# Mutating a helical minibinder against a DUF4440 protein

The surface this binder covered was a patch of loops and neighboring strands on a DUF4440 domain-containing protein from Alphaproteobacteria. It offered amide side chains, exposed backbone, a few charges and a small hydrophobic spot.

Target sequence: MVSRRDALLGAGFALAAAGPAMGRGVGAPPVKPEHAKFAAEIAAAQGRLDAFMTAFNARDLPAFEATFNFPHVRFASGTVTIINPGYHKPEMFGSGALTEWDHSAWERREVIHAGADKVHIDTRFSRYRKDGSVIGGFDSIYIVTRQDGRWGIQGRSSFAP

Starting binder, 63 residues: QEMSAEELARQRRQVDRSLNLLLDMLAQSGGGAERDSILEQIEDMIDASPQFADEIRRRLREQ

Structure prediction before any mutation:
């Protein structure tokens, strides 16, 4: 833990903490001055995106779903999907849009809006094949909320199939 | 593995929010494939939340 422990007092520490992005891509960027009032909320929301990517890449569906607040809404591929606990099944890996998928990585994670109980993050991630070639890059908006004292990803509008 | 009573209560509230939505959707469904899809989601939730499975089943029976 390089923490000097947390020292997440400034945007620089948040960026430093995100340095080792092997397998997950870029980390949380520094908090912009206009969002400084909600720096702690932003750090919590960005931590959910870290956990989301780590769990999905590990194919650990319980850990993946633990990053969500439910019910979760995903808009993608012309469809609105309401996701509840147990929605994700192991059979999804290696099929459909994930047929050639090996891992994903964040390319962009910029906060658009932040408040006491909700953070909107402009994201992009790439999907990679096992040989490291890119399947595609996909923009999304992630909506992270605090419910009952717990931050979780409550919704996404995604260009990823 | 073992979670605190506080964490268990938080997880119960998350499950309750999803179950309330699914039961409302079930009550509004016209039957057929839509109803079957909603029931499948409730079964998925039971399988993913074994610690709450009996409560979920009870609430479903009360519908």
């Amino acid at each position: 833990m390089v923490s000097r422990r947390d020292a997440l007092l400034g945007a620089g520490f948040a960026l430093a903490a995100a340095g080792p992005a092997m397998g997950r891509g870029v980390g949380a960027p520094p908090v912009k001055p206009e969002h400084a009032k909600f720096a702690a909320e932003i750090a919590a929301a960005q931590g959910r995106l870290d956990a989301f990517m780590t769990a999905f890449n590990a194919r650990d569906l319980p850990a993946f779903e633990a990053t969500f607040n439910f019910p979760h809404v995903r808009f993608a591929s012309g469809t609105v999907t309401i996701i509840n606990p147990g929605y994700h099944k192991p059979e999804m890996f290696g099929s459909g849009a994930l047929t050639e998928w090996d891992h994903s990585a964040w390319e962009r994670r910029e906060v658009i809006h932040a408040g006491a109980d909700k953070v909107h993050i402009d994201t992009r991630f790439s999907r990679y094949r096992k040989d490291g070639s890119v399947i595609g890059g996909f923009d999304s908006i992630y909506i992270v909320t605090r419910q009952d004292g717990r931050w979780g990803i409550q919704g996404r509008s995604s260009f990823a199939p | 593995q073992e979670m605190s009573a506080e964490e268990l209560a938080r997880q119960r509230r998350q499950v309750d929010r999803s179950l309330n939505l699914l039961l409302d959707m079930l009550a509004q469904s016209g039957g057929g494939a839509e109803r079957d899809s909603i029931l499948e989601q409730i079964e998925d939730m039971i399988d993913a939340s074994p610690q709450f499975a009996d409560e979920i089943r009870r609430r479903l029976r009360e519908q």

Binder helix 1 ran past the target's loop residues N69, F70, P71, N84 and D148 and its strand residues I82 and Q147. Helix 2 lay against the target loop carrying N84, P85, G86 and K89.

All structures and binding outcomes here were computer predictions, not measurements. Each round mutated the best design so far, the incumbent, and was compared with it.

## Round 1: L22F

Binder L22, on helix 1, rested against target N84. With L22F, the binder was predicted to hold the target more loosely, and the mutation was dropped. The model could not place the variant reliably. An aromatic ring may have been too bulky beside that asparagine.

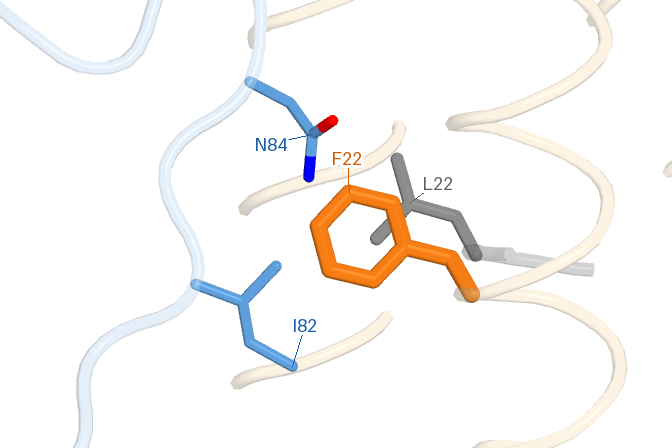
L22F near target I82 and N84, with the old side chain gray, the new one orange and target residues blue. Dashes in these pictures mark polar contacts in a single prediction; the text counts only contacts that most of the models share.

## Round 2: L22Q

The same leucine against target N84 became glutamine. The computed binding call was a large improvement, making this the incumbent.

Q22 kept the contact and added a hydrogen bond to N84. On helix 2, binder Q41 gained hydrogen bonds to the backbone of target I82 and N84, and binder M45 settled against N84. An amide of roughly leucine's size probably suited this polar spot.

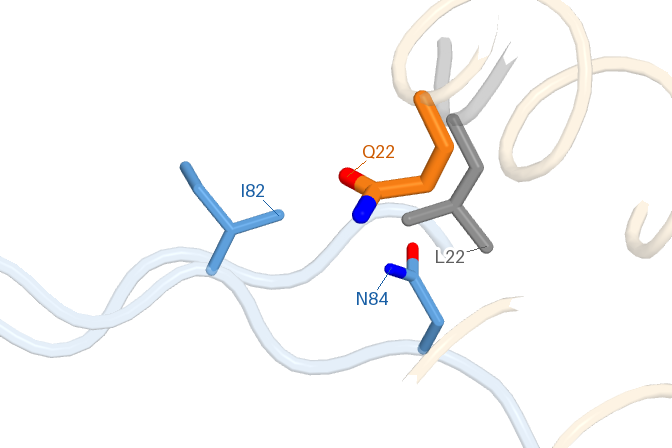
L22Q with target I82 and N84.

## Round 3: R13D and D44M

Binder R13 on helix 1 formed a salt bridge with target D148, while binder D44 on helix 2 touched target G86 and paired with K89. The variant was expected to bind far less tightly than the incumbent and was discarded.

No dependable pose emerged. Putting an acid opposite D148 and removing the partner of K89 could each have hurt.

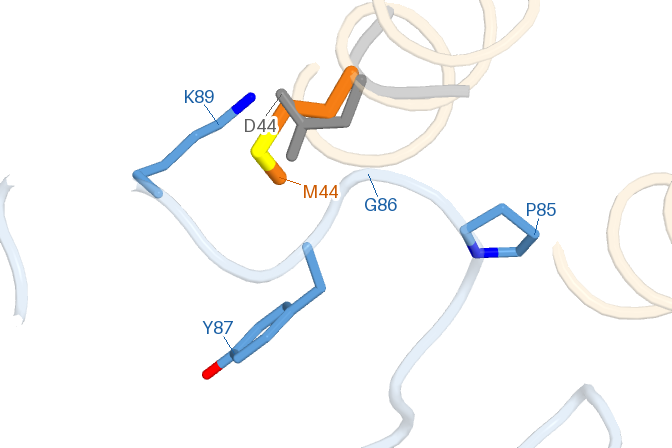
D44M laid onto the earlier design's pose, near target P85, G86, Y87 and K89.

## Round 4: R10L, Q14L, S18F and A48V

On helix 1, R10 lay against the like-charged target R150, Q14 hydrogen-bonded to the backbone of target F70, and S18 hydrogen-bonded to target N84. A48 on helix 2 grazed target P85 and G86. Predicted affinity fell sharply, so the incumbent stayed.

The variant's placement was uncertain. Leucine and phenylalanine side chains cannot make the hydrogen bonds of Q14 and S18, a plausible cause, though no mutation could be singled out.

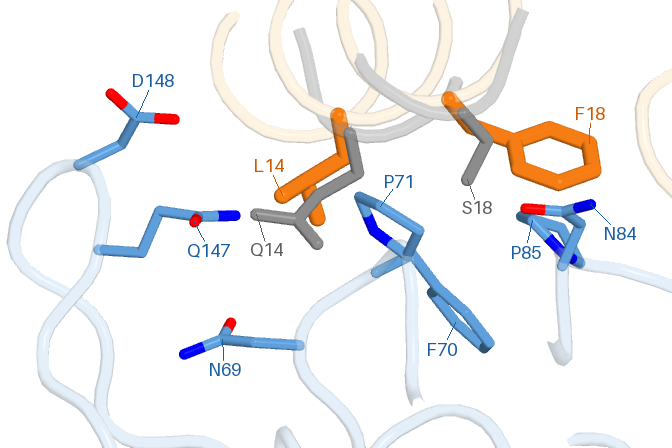
S18F and Q14L laid onto the earlier design's pose, near target N69, F70, P71, N84, P85, Q147 and D148.

## Round 5: R17Q and D44E

Binder R17, on helix 1, leaned on target Q147 and formed a salt bridge with D148, while D44 paired with target K89. The modelled binder held the target much less avidly, and neither mutation was kept.

It had no trustworthy pose. D44E preserved the charge and R17Q removed it, which made R17Q the likelier culprit, but the longer acid might also have fitted poorly.

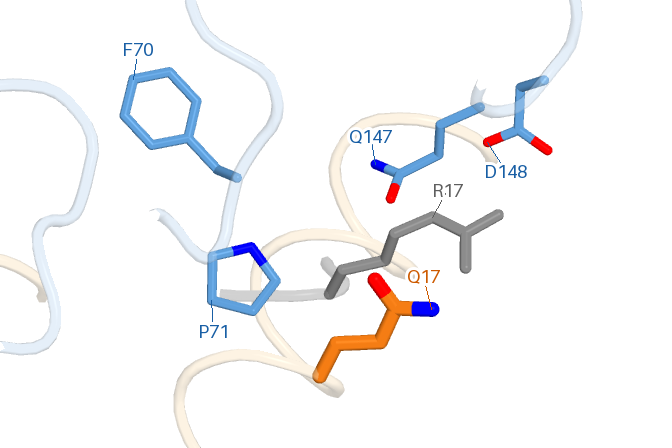
R17Q with target F70, P71, Q147 and D148.

## Round 6: Q14L and S18W

These mutations replaced the binder's hydrogen-bond partners for the F70 backbone and N84. Predicted binding was far looser, and the pair was dropped.

The model found no convincing arrangement. As in round 4, polar contacts had been traded for hydrophobic bulk, and tryptophan probably needed much more room than serine.

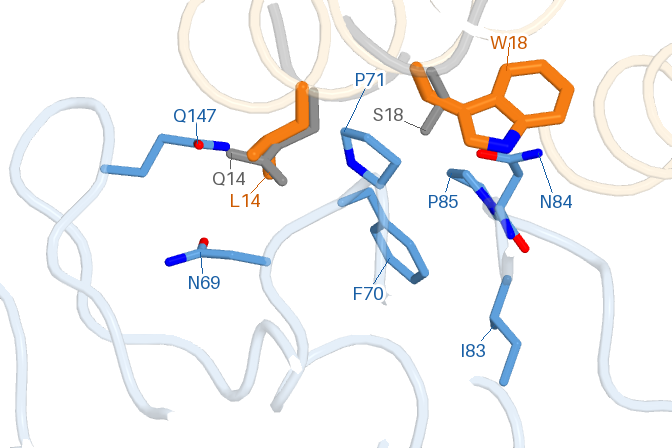
S18W and Q14L laid onto the earlier design's pose, near target N69, F70, P71, I83, N84, P85 and Q147.

## Round 7: R10A, Q14R, L21Y and A48F

Binder R10 sat by target R150, Q14 bonded to the F70 backbone, and A48 brushed P85 and G86. L21, on helix 1, covered the target's hydrophobic P71 and I82. The computed call was much weaker binding, leaving the incumbent in place.

The docking was unreliable. Three of the mutations enlarged side chains facing the target, so crowding was a reasonable guess.

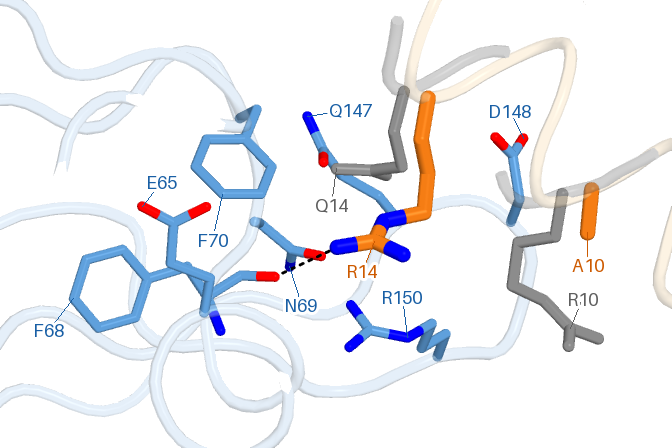
Q14R and R10A with target E65, F68, N69, F70, Q147, D148 and R150.

## Round 8: R10I and S49T

R10 still pressed its positive charge close to target R150, while S49, in a binder loop, had no lasting target contact. This variant was expected to bind more tightly and became the incumbent.

I10 lay against R150 without the repulsion, and T49 lightly touched target P85. Relieving the charge clash was the likelier explanation, although the mutations were not tested separately. The earlier losses with R10L and R10A may have come from their companion mutations.

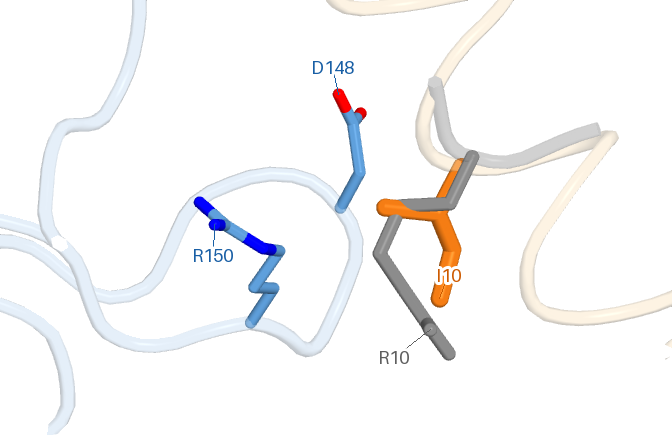
R10I with target D148 and R150.

## Round 9: Q51E

Binder Q51 was a loop residue with no stable target contact. Predicted affinity stayed about the same, and the incumbent was retained. E51 found no partner either, so its charge was probably too distant to matter.

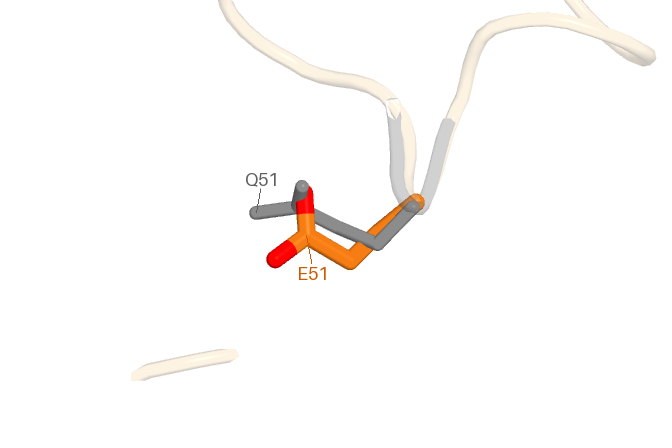
Q51E, with no target residue close enough to draw.

## Round 10: Q11T and Q22L

On helix 1, Q11 made no steady target contact, while Q22 touched and hydrogen-bonded to target N84. The binder was predicted to engage the target far less avidly, and both mutations were set aside.

T11 stayed clear of the target. L22 still touched N84 but could not hydrogen-bond, and binder Q41 lost its bonds to the I82 and N84 backbone. Undoing the round 2 network seemed the main cost, though Q11T may have contributed.

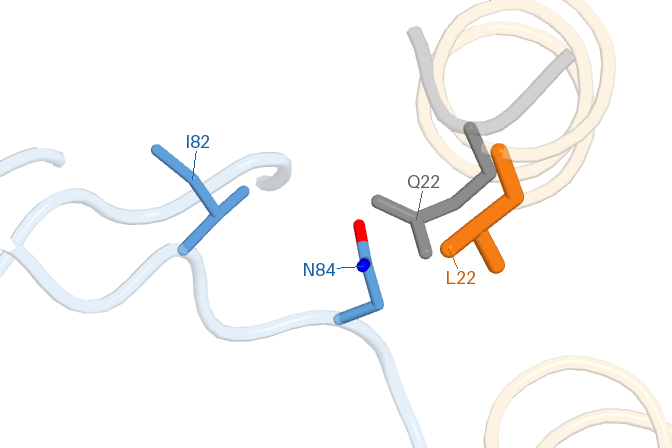
Q22L with target I82 and N84.

## Round 11: E2A

E2, in the loop at the binder's N-terminus, did not engage the target. Modelled binding was essentially like the incumbent's, so the mutation was not adopted. A2 made no steady contact either, consistent with a position outside the interface.

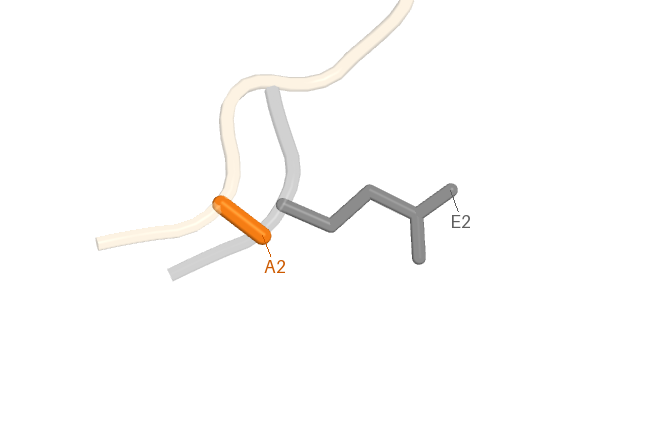
E2A, with no target residue near enough to show.

## Round 12: Q14F and S18M

In this incumbent, Q14 hydrogen-bonded to target N69, Q147 and the F70 backbone, and S18 bonded to N84. The computed call was greatly weakened binding, and the pair was discarded.

The model could not settle on a pose. Larger, nonpolar side chains probably again left the target's polar groups without partners.

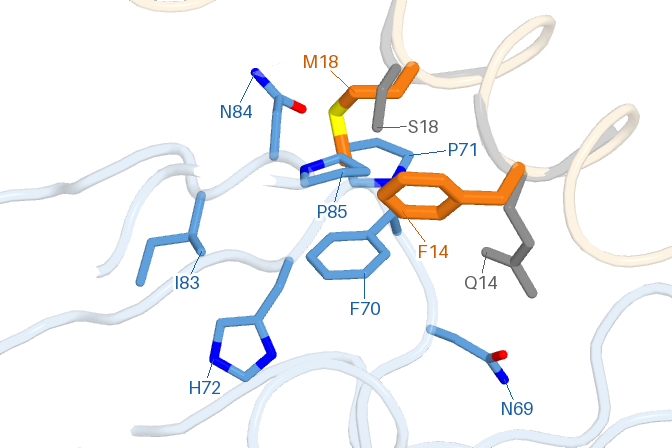
Q14F and S18M laid onto the earlier design's pose, near target N69, F70, P71, H72, I83, N84 and P85.

## Round 13: Q14N

This shortened binder Q14, the partner of target N69, F70 and Q147, by one methylene. The variant was expected to bind much less tightly and was not kept.

N14 lay against F70 and still bonded to its backbone, but lost N69 and Q147. An amide alone was apparently not enough, and the position seemed to need glutamine's reach.

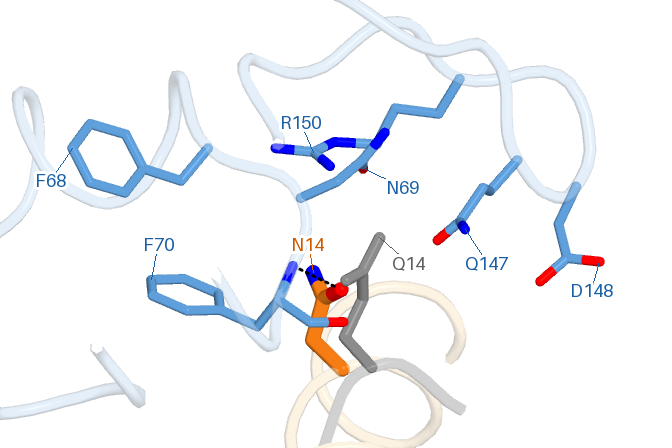
Q14N with target F68, N69, F70, Q147, D148 and R150.

## Round 14: N20D, Q22L, M25Q and S37N

Binder Q22 hydrogen-bonded to target N84. N20 and M25 on helix 1 and S37 on helix 2 had no steady target contacts. Predicted affinity rose, and all four mutations passed into the new incumbent.

L22 rested on N84, Q25 grazed target I82, and D20 and N37 remained out of contact. Binder Q41 lost its bonds to the target backbone, and M45 lost its contact with N84. The contacts did not explain the gain. Set beside round 10, it suggested that the value of Q22 depended on the surrounding sequence.

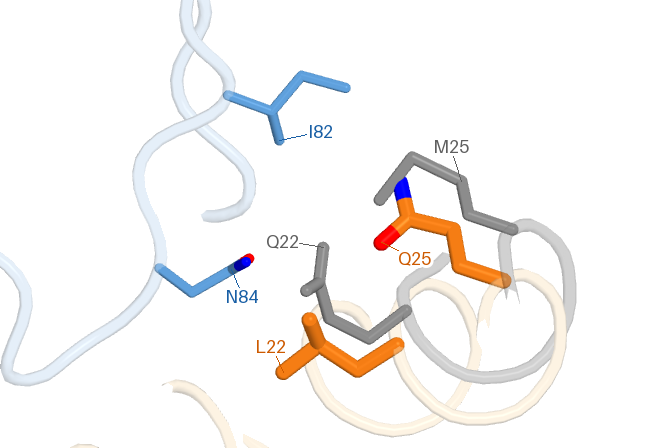
Q22L and M25Q with target I82 and N84.

## Round 15: R17K and S18I

Binder R17 lay along target Q147 and paired with D148, and S18 hydrogen-bonded to N84. This binder was predicted to grip far less avidly, so the incumbent stood.

Its pose was unresolved. Lysine kept the charge but lacked arginine's length and guanidinium group, while isoleucine replaced a hydroxyl with branched bulk. Either could have been responsible.

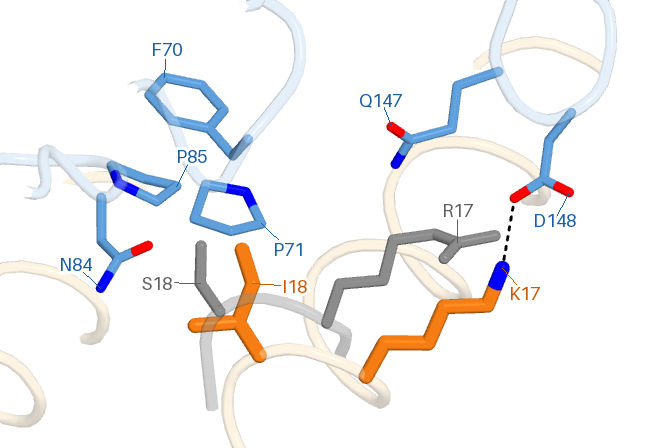
S18I and R17K with target F70, P71, N84, P85, Q147 and D148.

## Round 16: R17E and A48R

Binder R17 formed its salt bridge with target D148, and A48 only skimmed P85 and G86. Modelled binding was far looser, and the mutations were dropped.

No credible pose was found. Glutamate would be expected to repel D148, and arginine may have crowded the P85 loop.

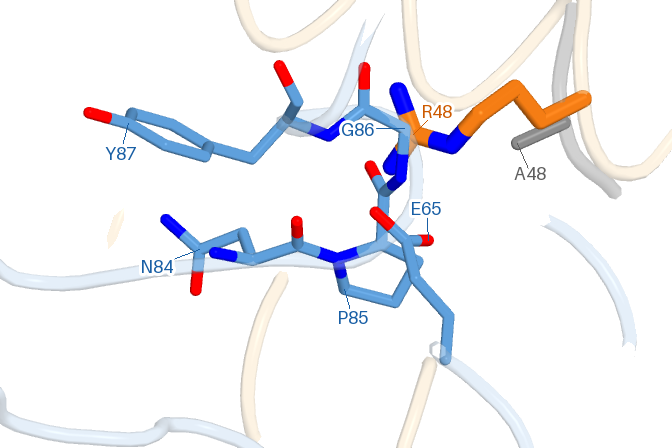
A48R laid onto the earlier design's pose, near target E65, N84, P85, G86 and Y87.

## The best design

The round 14 design finished on top, with a confidently modelled interface and far better predicted binding than the start. It carried R10I, N20D, M25Q, S37N and S49T, with position 22 back to leucine.

Final sequence: QEMSAEELAIQRRQVDRSLDLLLDQLAQSGGGAERDNILEQIEDMIDATPQFADEIRRRLREQ

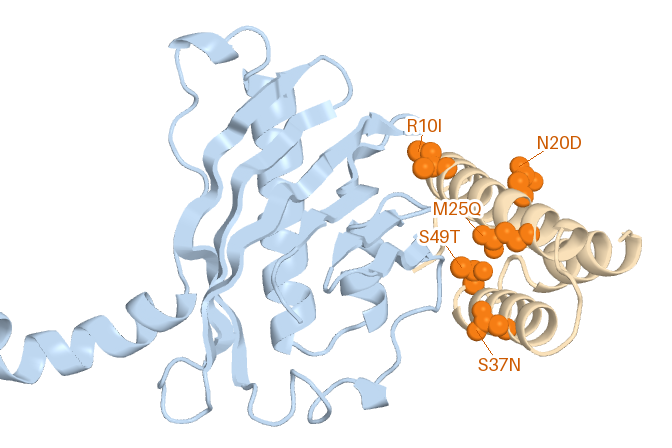
The final complex, with the target pale blue, the binder pale orange and side chains that differ from the start as orange spheres.

## What this target wants

The predictions favored a largely polar interface carried by helix 1. The clearest preference was glutamine at binder position 14, which in the final design hydrogen-bonded to target N69, Q147, D148 and the F70 backbone. Even asparagine fell short there.

They also favored arginines at 13 and 17 against target D148, a small serine at 18 against N84, and aspartate at 44 against K89. Binder L21 on target P71 and I82, and M45 on P85, supplied hydrophobic contact. Each of these was mutated only in combination or, for M45, never, so their individual importance remained an inference.

Opposite target R150, the favored designs had an uncharged isoleucine at binder position 10. Position 22, beside N84, took glutamine or leucine depending on context, while phenylalanine fared worse.

The predictions argued against like charges facing D148 or R150, hydrophobic replacements at 14 and 18, and, more tentatively, extra bulk at 21 and 48. The mutations at positions 2 and 51, away from the target, made little predicted difference.